The target was a bacterial transcriptional regulator of the Cro/CI family, possibly just one domain of it: MSRAKRAEAKADPADVAIGARIRLFRKARGLSQQALAEVCGVTFQQIQKYERGANRVSGSMMGRIAKAVDRKIAELHGEIAGDPDDQSSLAKLLELAKSQDVQDTLLIMGELSPRDQKVVLAVARTLRDAS

The starting binder was an antibody Fv: VH: DVQLQESGPSLVKPSQTLSLTCSVTGDSVTSDNWSWIRKFPGNRLEYMGFVAHLGKVFYNPSLKSRISITRDTSKNQYYLDLNSVTTEDTATYYCANGLLSYWGQGTLVTVSA VL: DIVLTQSPATLSVTPGNSVSLSCRASQSISDELHWYQQKSHESPRLLIKYATESISGIPSRFSGSGSGTDFTLSINSVETEDFGMYFCQQLFTFPYTFGGGTKLEIK

The predicted pose of the binder on its target:
Amino acid sequence: MSRAKRAEAKADPADVAIGARIRLFRKARGLSQQALAEVCGVTFQQIQKYERGANRVSGSMMGRIAKAVDRKIAELHGEIAGDPDDQSSLAKLLELAKSQDVQDTLLIMGELSPRDQKVVLAVARTLRDAS
Amino acid sequence: DVQLQESGPSLVKPSQTLSLTCSVTGDSVTSDNWSWIRKFPGNRLEYMGFVAHLGKVFYNPSLKSRISITRDTSKNQYYLDLNSVTTEDTATYYCANGLLSYWGQGTLVTVSA
Amino acid sequence: DIVLTQSPATLSVTPGNSVSLSCRASQSISDELHWYQQKSHESPRLLIKYATESISGIPSRFSGSGSGTDFTLSINSVETEDFGMYFCQQLFTFPYTFGGGTKLEIK
């Protein structure tokens, strides 16, 4: 088993999706991973692993994280909370993040150079417009 | 629509406590994280601390035991107390939400003898 | 504490031209960086969150790029209302810190 990618290579897609939602809800509140960890009573490294899907979030921890980011547990599992404004953009983004391919694209995109990010975006726009 | 407004004295003497109030409208003080930021002469910004929506507080270590952030849910307000001020605490003080997407107008506080 | 170094300190530009403002972090901060504009006698205004994410009500000529340690705010076709101070801020570790700012001025 390769040590370099073990956590990511073995991550359950459901855990990756939950982790992505934790990251998005945390960021929507302007919390660092460190601050979320302190509120939830876990280590900074544990929050990092949750957000990447490397560790499964227990039911009790799911409740603490949801409270810390002022969301319902169902929203961490993928149920869309109803509503609107600047938050509707976040809700729409979270629904899209349910797809594994979308999650992988976002993660890979974040590792690309700015030049390569623009190339990927251009391709995506071309495909969208050809529909 | 969320609105924030600072209030408090504009002049404080050295060694006294600087006390400011932020009044929040359009959202509950328990629904977000709430921050204090200051801007010194010369355009330098310092993040002072915040209170998380569940009540835990986070303070900039540079302010150590001098700073206190509290809130009053019945008045929908949160507060800054900065003890033992010196002239180096002269700044414009802002309240803001956790994402820093909503800011108060700022209040200039001068520390002078 | 994470130090954010903004360059240049002052940037003079003719309206209609495009500019890039730099923010460099003393360590990797992933995408945990915001950009703010502050005009004279106003409070800071959030322009870009998390390095690249747009904010409702901010003109599309503002965009952000970068991750890790090197971040850029781009303004395409600068308008006269764009001049003022620009700050970056990291949210990776507490205490959160701001850059020293770039002053954007006309001509």

The site on the target comprised helical residues R23, R26, K27, A28, R29, Q34, A35, E38, V39, F44, K67 and A68, plus loop residues G30, L31, S32 and D70. At the start, VL D31, E32 and E53 formed salt bridges with the basic patch of R23, R26 and K27. VH F50 and F58 covered the largely nonpolar surface around L31, A35 and V39, and several residues from both chains hydrogen-bonded to the target backbone.

Numbering runs sequentially along each chain, without an antibody scheme. All structures and binding outcomes here were computed, and none was measured.

## Mutant 1: VH 58 and VL 31

Swapping F to Y at VH position 58 and D to T at VL position 31 was predicted to weaken binding greatly relative to the starting design. F58 had lain against target A35, E38 and V39, while D31 had paired with R23 and K27. The mutant could not be placed reliably, so its contacts were unknown. Threonine cannot form a salt bridge, and tyrosine adds a hydroxyl that needs room and a partner, so either could have contributed.

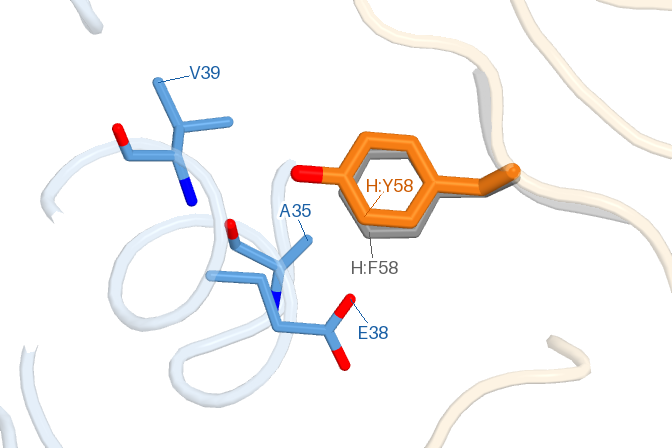
F to Y at VH 58, overlaid on the earlier pose near target A35, E38 and V39, with the old side chain gray, the new one orange and target residues blue. These views use one predicted model apiece and draw its polar contacts as dashes; only those that persist from model to model count as bonds in the text.

## Mutant 2: VH 53 and 98

H to A at VH position 53, with G to L at VH position 98, was predicted to be very harmful. H53 had hydrogen-bonded to the backbone of target K67 and A68 and rested against A68 and D70, while G98 had only grazed R29 and G30. No dependable complex emerged. Alanine lacks a side-chain hydrogen-bonding group, and leucine may have been too bulky for the space glycine left.

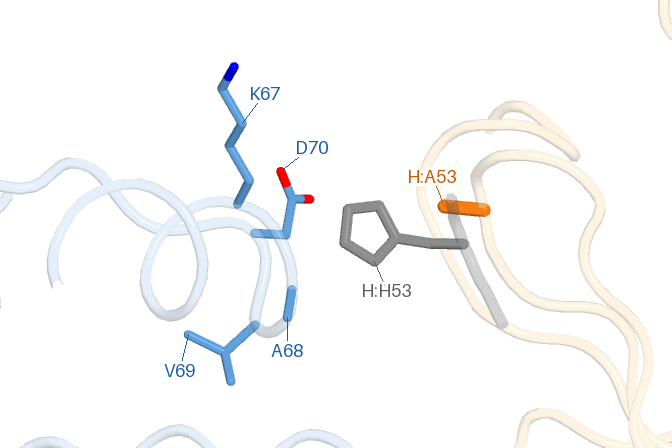
H to A at VH 53, overlaid on the earlier pose beside target K67, A68, V69 and D70.

## Mutant 3: VH 50 and 58

A large loss of binding was predicted for F to M at VH position 50 plus F to V at VH position 58. The original rings had covered target L31 and the A35, E38 and V39 patch, respectively. The new arrangement was too uncertain to read. Both replacements were hydrophobic, which suggested that greasiness alone could not stand in for the size and shape of at least one ring.

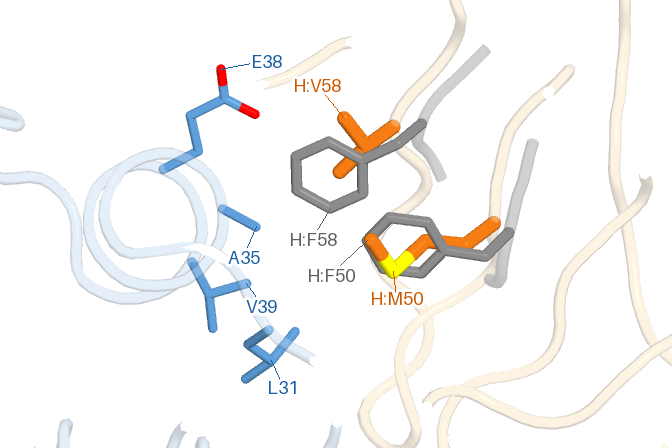
F to M at VH 50 and F to V at VH 58, with target L31, A35, E38 and V39.

## Mutant 4: VH 50 and 98

Changing F to K at VH position 50 and G to K at VH position 98 was predicted to impair binding severely. The model settled on no trustworthy placement. One lysine replaced the ring against nonpolar target L31, and the other replaced the glycine near R29. Burying a charge and approaching an arginine with a like charge were both plausible costs.

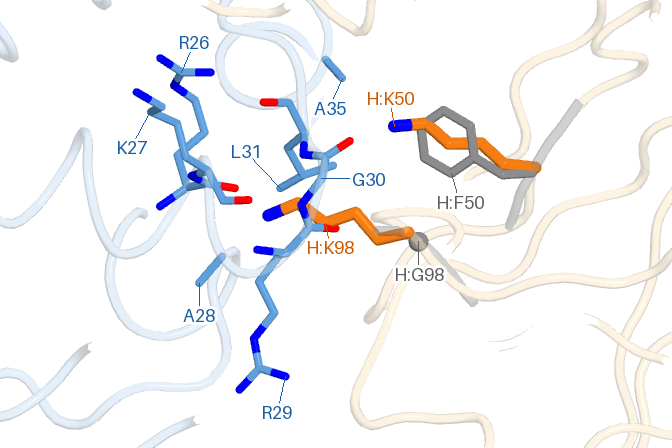
F to K at VH 50 and G to K at VH 98, overlaid on the earlier pose near target R26 through L31 and A35.

## Mutant 5: VH 33 and 98

N to S at VH position 33 and G to T at VH position 98 were together predicted to weaken binding sharply. N33 had hydrogen-bonded to the backbone of target R29, which the shorter serine might not reach. With the mutant's position unresolved, that remained a guess. Leucine, lysine and threonine had now all fared poorly at VH 98, hinting at limited room, although each came with another swap.

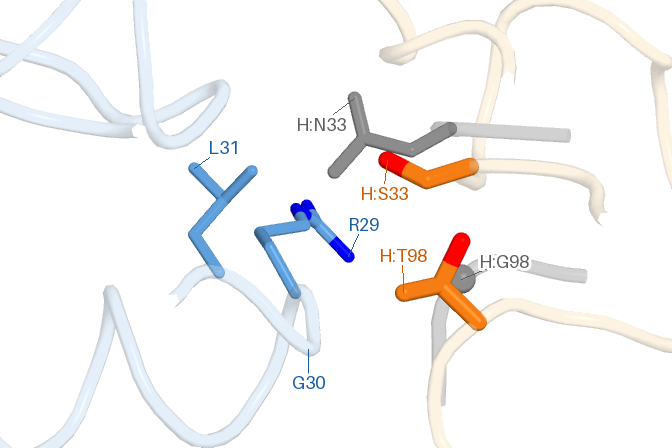
N to S at VH 33 and G to T at VH 98, with target R29, G30 and L31.

## Mutant 6: VH 53 and 56

H to N at VH position 53, with K to Q at VH position 56, was predicted to improve binding, and this became the working design. N53 kept the hydrogen bond to the backbone of target K67 but gave up histidine's contacts with A68 and D70. Q56 still leaned on V39, though no longer on E38. Elsewhere, VH D32 gained a salt bridge with R29, and VH L54 settled against A68. The smaller side chain at 53 may have let the loop seat differently while retaining a hydrogen bond that alanine could not offer, but neither swap was tested alone.

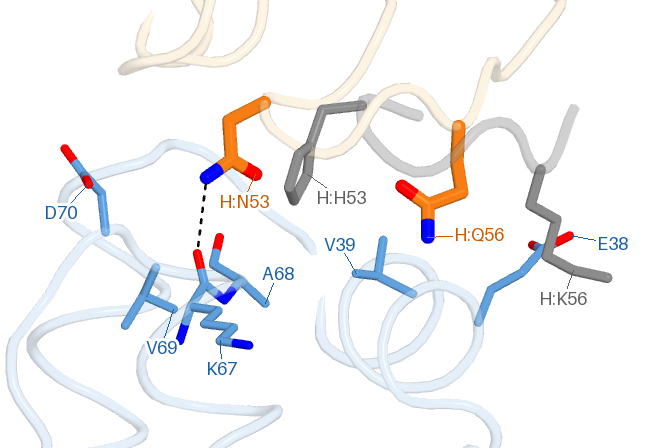
H to N at VH 53 and K to Q at VH 56, with target E38, V39 and K67 through D70.

## Mutant 7: VH 32 and VL 50

Against the new working design, D to E at VH position 32 plus Y to S at VL position 50 was predicted to be highly harmful. VH E32 preserved the salt bridge with target R29. VL Y50 had lain along K27 and hydrogen-bonded to its backbone, whereas serine made a different hydrogen bond to K27 and lost the packing. The missing ring seemed the likelier cause, since aromatic faces suit lysine's long carbon chain.

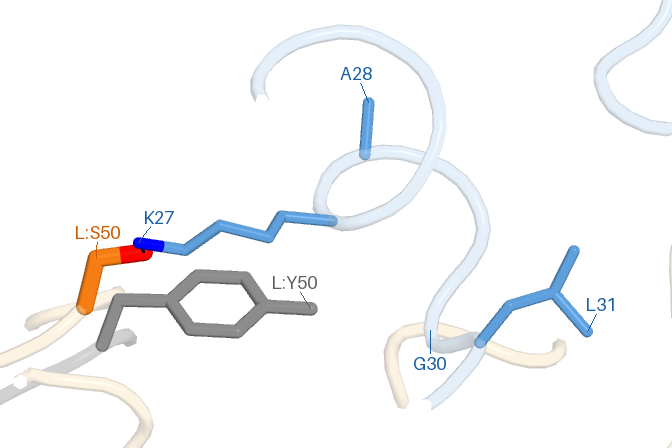
Y to S at VL 50, with target K27, A28, G30 and L31.

## Mutant 8: VH 32 and 99

Swapping D to I at VH position 32 and L to Y at VH position 99 was predicted to impair binding greatly. D32 had paired with target R29, and L99 had brushed the stretch from K27 to G30. No credible binding geometry was found. Isoleucine removed the complementary charge, and tyrosine might have crowded the target backbone.

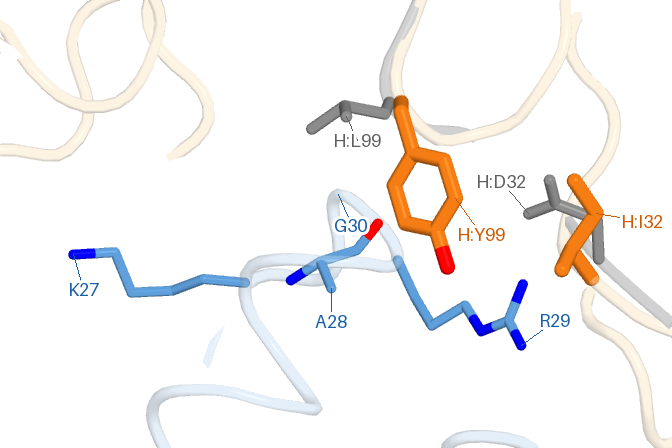
D to I at VH 32 and L to Y at VH 99, overlaid on the earlier pose near target K27 through G30.

## Mutant 9: VL 50 and 54

Y to W at VL position 50, alongside S to G at VL position 54, was predicted to weaken binding. Tryptophan still rested on target K27 but lost tyrosine's hydrogen bond to its backbone. Position 54 made no lasting target contact in either form. A ring alone therefore seemed insufficient at 50, though glycine could also have loosened the loop.

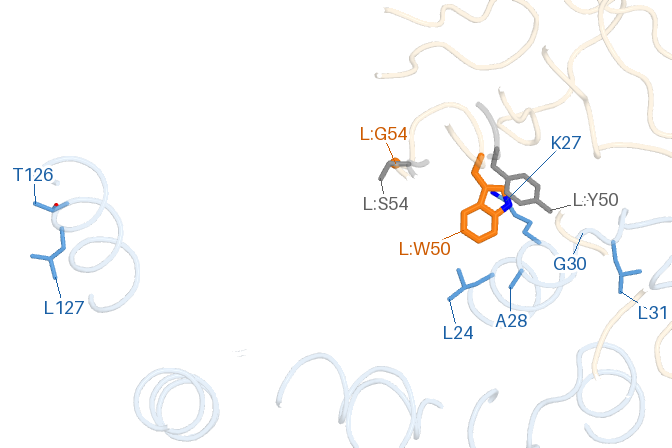
Y to W at VL 50 and S to G at VL 54, with nearby target residues including K27, A28, G30 and L31.

## Mutant 10: VL 31 and 54

The pairing of D to G at VL position 31 and S to N at VL position 54 was predicted to be harmful. Glycine lost aspartate's salt bridges with target R23 and K27, and neighboring VL E32 also let go of R26. Position 54 again had no persistent contact. Poorer charge pairing with the basic patch was the simplest interpretation.

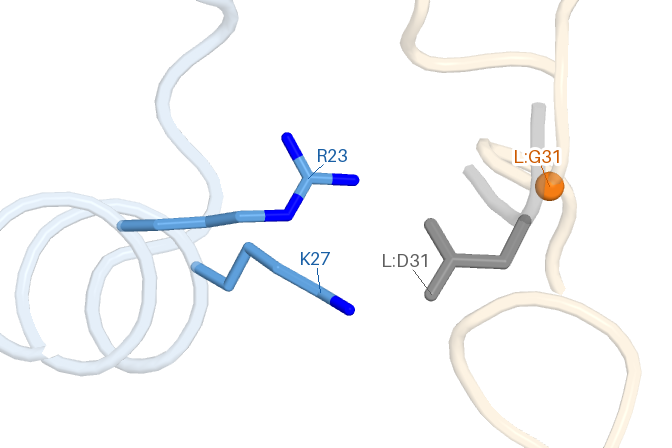
D to G at VL 31, with target R23 and K27.

## Mutant 11: VH 52 and VL 93

Changing A to H at VH position 52 and T to N at VL position 93 was predicted to strengthen binding, and both swaps joined the working design. Alanine had scarcely reached target V39. Histidine nestled against L31, V39 and A68 and hydrogen-bonded to the A68 backbone, while VH L54 lost its contact with A68. VL N93 only skimmed Q34 and F44, much as threonine had skimmed Q34. Filling space with a ring that could also hydrogen-bond was the likelier source of the gain, though the swaps were not separated.

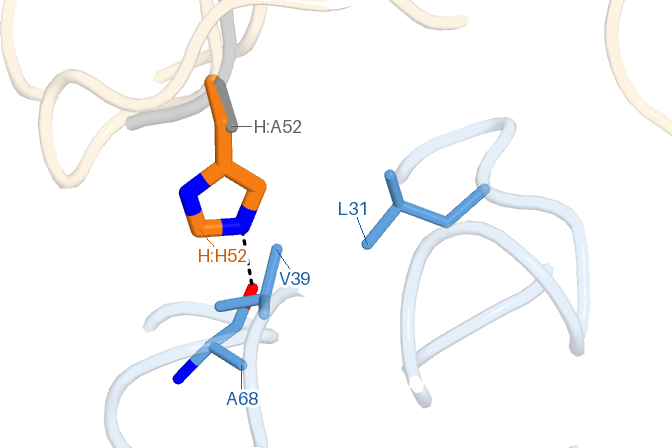
A to H at VH 52, with target L31, V39 and A68.

## Mutant 12: VL 31 and 91

D to L at VL position 31 and L to V at VL position 91 were predicted to weaken binding substantially. The new leucine lost the pairing with target R23 and K27, and valine traded contact with G30 for a glancing one with S32. VL Y96 lost its hydrogen bond to the G30 backbone and gained one to S32. VH L99 moved against G30 and VL E53 paired with K27, but these gains apparently did not compensate.

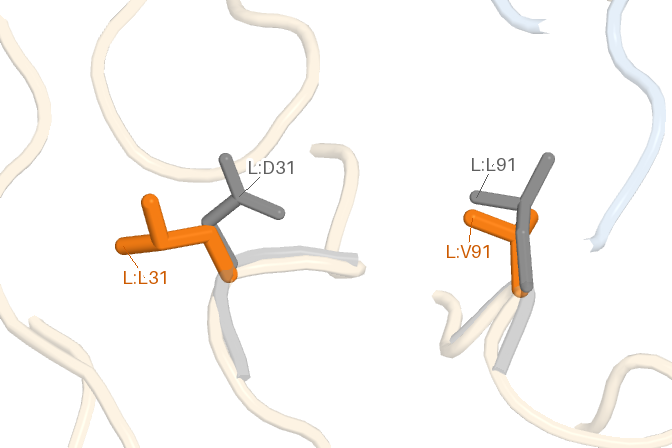
D to L at VL 31 and L to V at VL 91, with the old binder overlaid on the new pose and no target residue close enough to draw.

## Mutant 13: VL 50 and 93

Y to F at VL position 50, combined with N to D at VL position 93, was predicted to impair binding. Phenylalanine stayed against target K27 but, lacking the hydroxyl, lost the backbone hydrogen bond. D93 only brushed S32 and Q34, and VL F94 lost its backbone hydrogen bond to Q34. Either loss could have mattered, and the first echoed the tryptophan result.

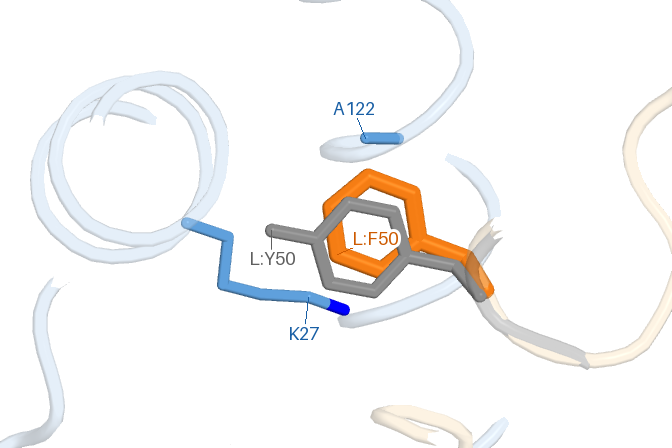
Y to F at VL 50, with the old binder overlaid on the new pose near target K27 and A122.

## Mutant 14: VH 52 and 58

Much weaker binding was predicted for H to R at VH position 52 plus F to L at VH position 58. The originals had between them covered target L31, A35, E38, V39 and A68, and the mutant yielded no reliable complex. Arginine may have been too long and too charged for histidine's niche, while leucine offered less surface than phenylalanine.

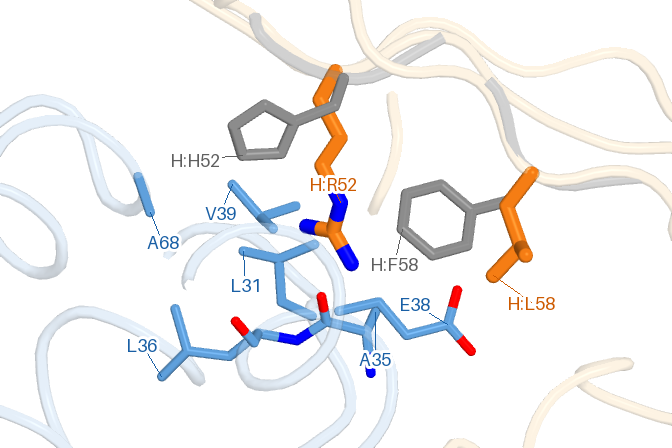
H to R at VH 52 and F to L at VH 58, overlaid on the earlier pose near target L31, A35, L36, E38, V39 and A68.

## Mutant 15: VH 31 and 50

S to D at VH position 31, with F to Y at VH position 50, was predicted to be strongly harmful. S31 had hydrogen-bonded to target R29 through its backbone, which aspartate could in principle also do, and F50 had rested on L31. The mutant's placement was too uncertain for contacts to explain the result. Repulsion from target D70 or a buried tyrosine hydroxyl were possibilities.

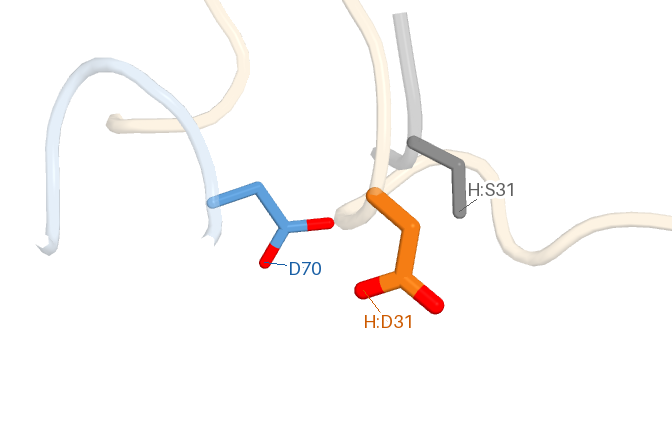
S to D at VH 31, with target D70.

## The final design and what the target wants

The best design overall was mutant 11, carrying A to H at VH 52, H to N at VH 53, K to Q at VH 56 and T to N at VL 93. It was predicted to bind far better than the start, with moderate confidence in the modelled interface.

Its sequences were: VH: DVQLQESGPSLVKPSQTLSLTCSVTGDSVTSDNWSWIRKFPGNRLEYMGFVHNLGQVFYNPSLKSRISITRDTSKNQYYLDLNSVTTEDTATYYCANGLLSYWGQGTLVTVSA VL: DIVLTQSPATLSVTPGNSVSLSCRASQSISDELHWYQQKSHESPRLLIKYATESISGIPSRFSGSGSGTDFTLSINSVETEDFGMYFCQQLFNFPYTFGGGTKLEIK

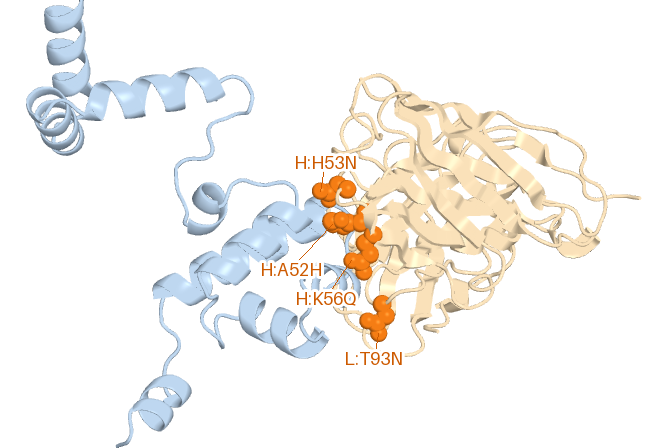
The final complex, with the target pale blue, the binder pale orange and side chains that differ from the start shown as orange spheres.

The predictions favored rings over the target's L31, A35, V39 and A68 surface: phenylalanine at VH 50 and 58, and histidine at VH 52, with neutral amides alongside at VH 53 and 56. Facing the basic patch, they favored acidic residues at VL 31 and 32, and tyrosine at VL 50, which supplied both packing and a backbone hydrogen bond at K27. Around the target's R29 to Q34 stretch, the best model retained hydrogen bonds from VH S31 and N33 and VL F94 and Y96, with VL L91 against G30.

The changes to avoid, on these predictions, were removing the charge at VL 31, replacing the rings at VH 50, 52 and 58 or VL 50, and adding bulk at VH 98 or 99. Because every mutant carried two swaps, these preferences remained inferences, best supported where several different replacements pointed the same way.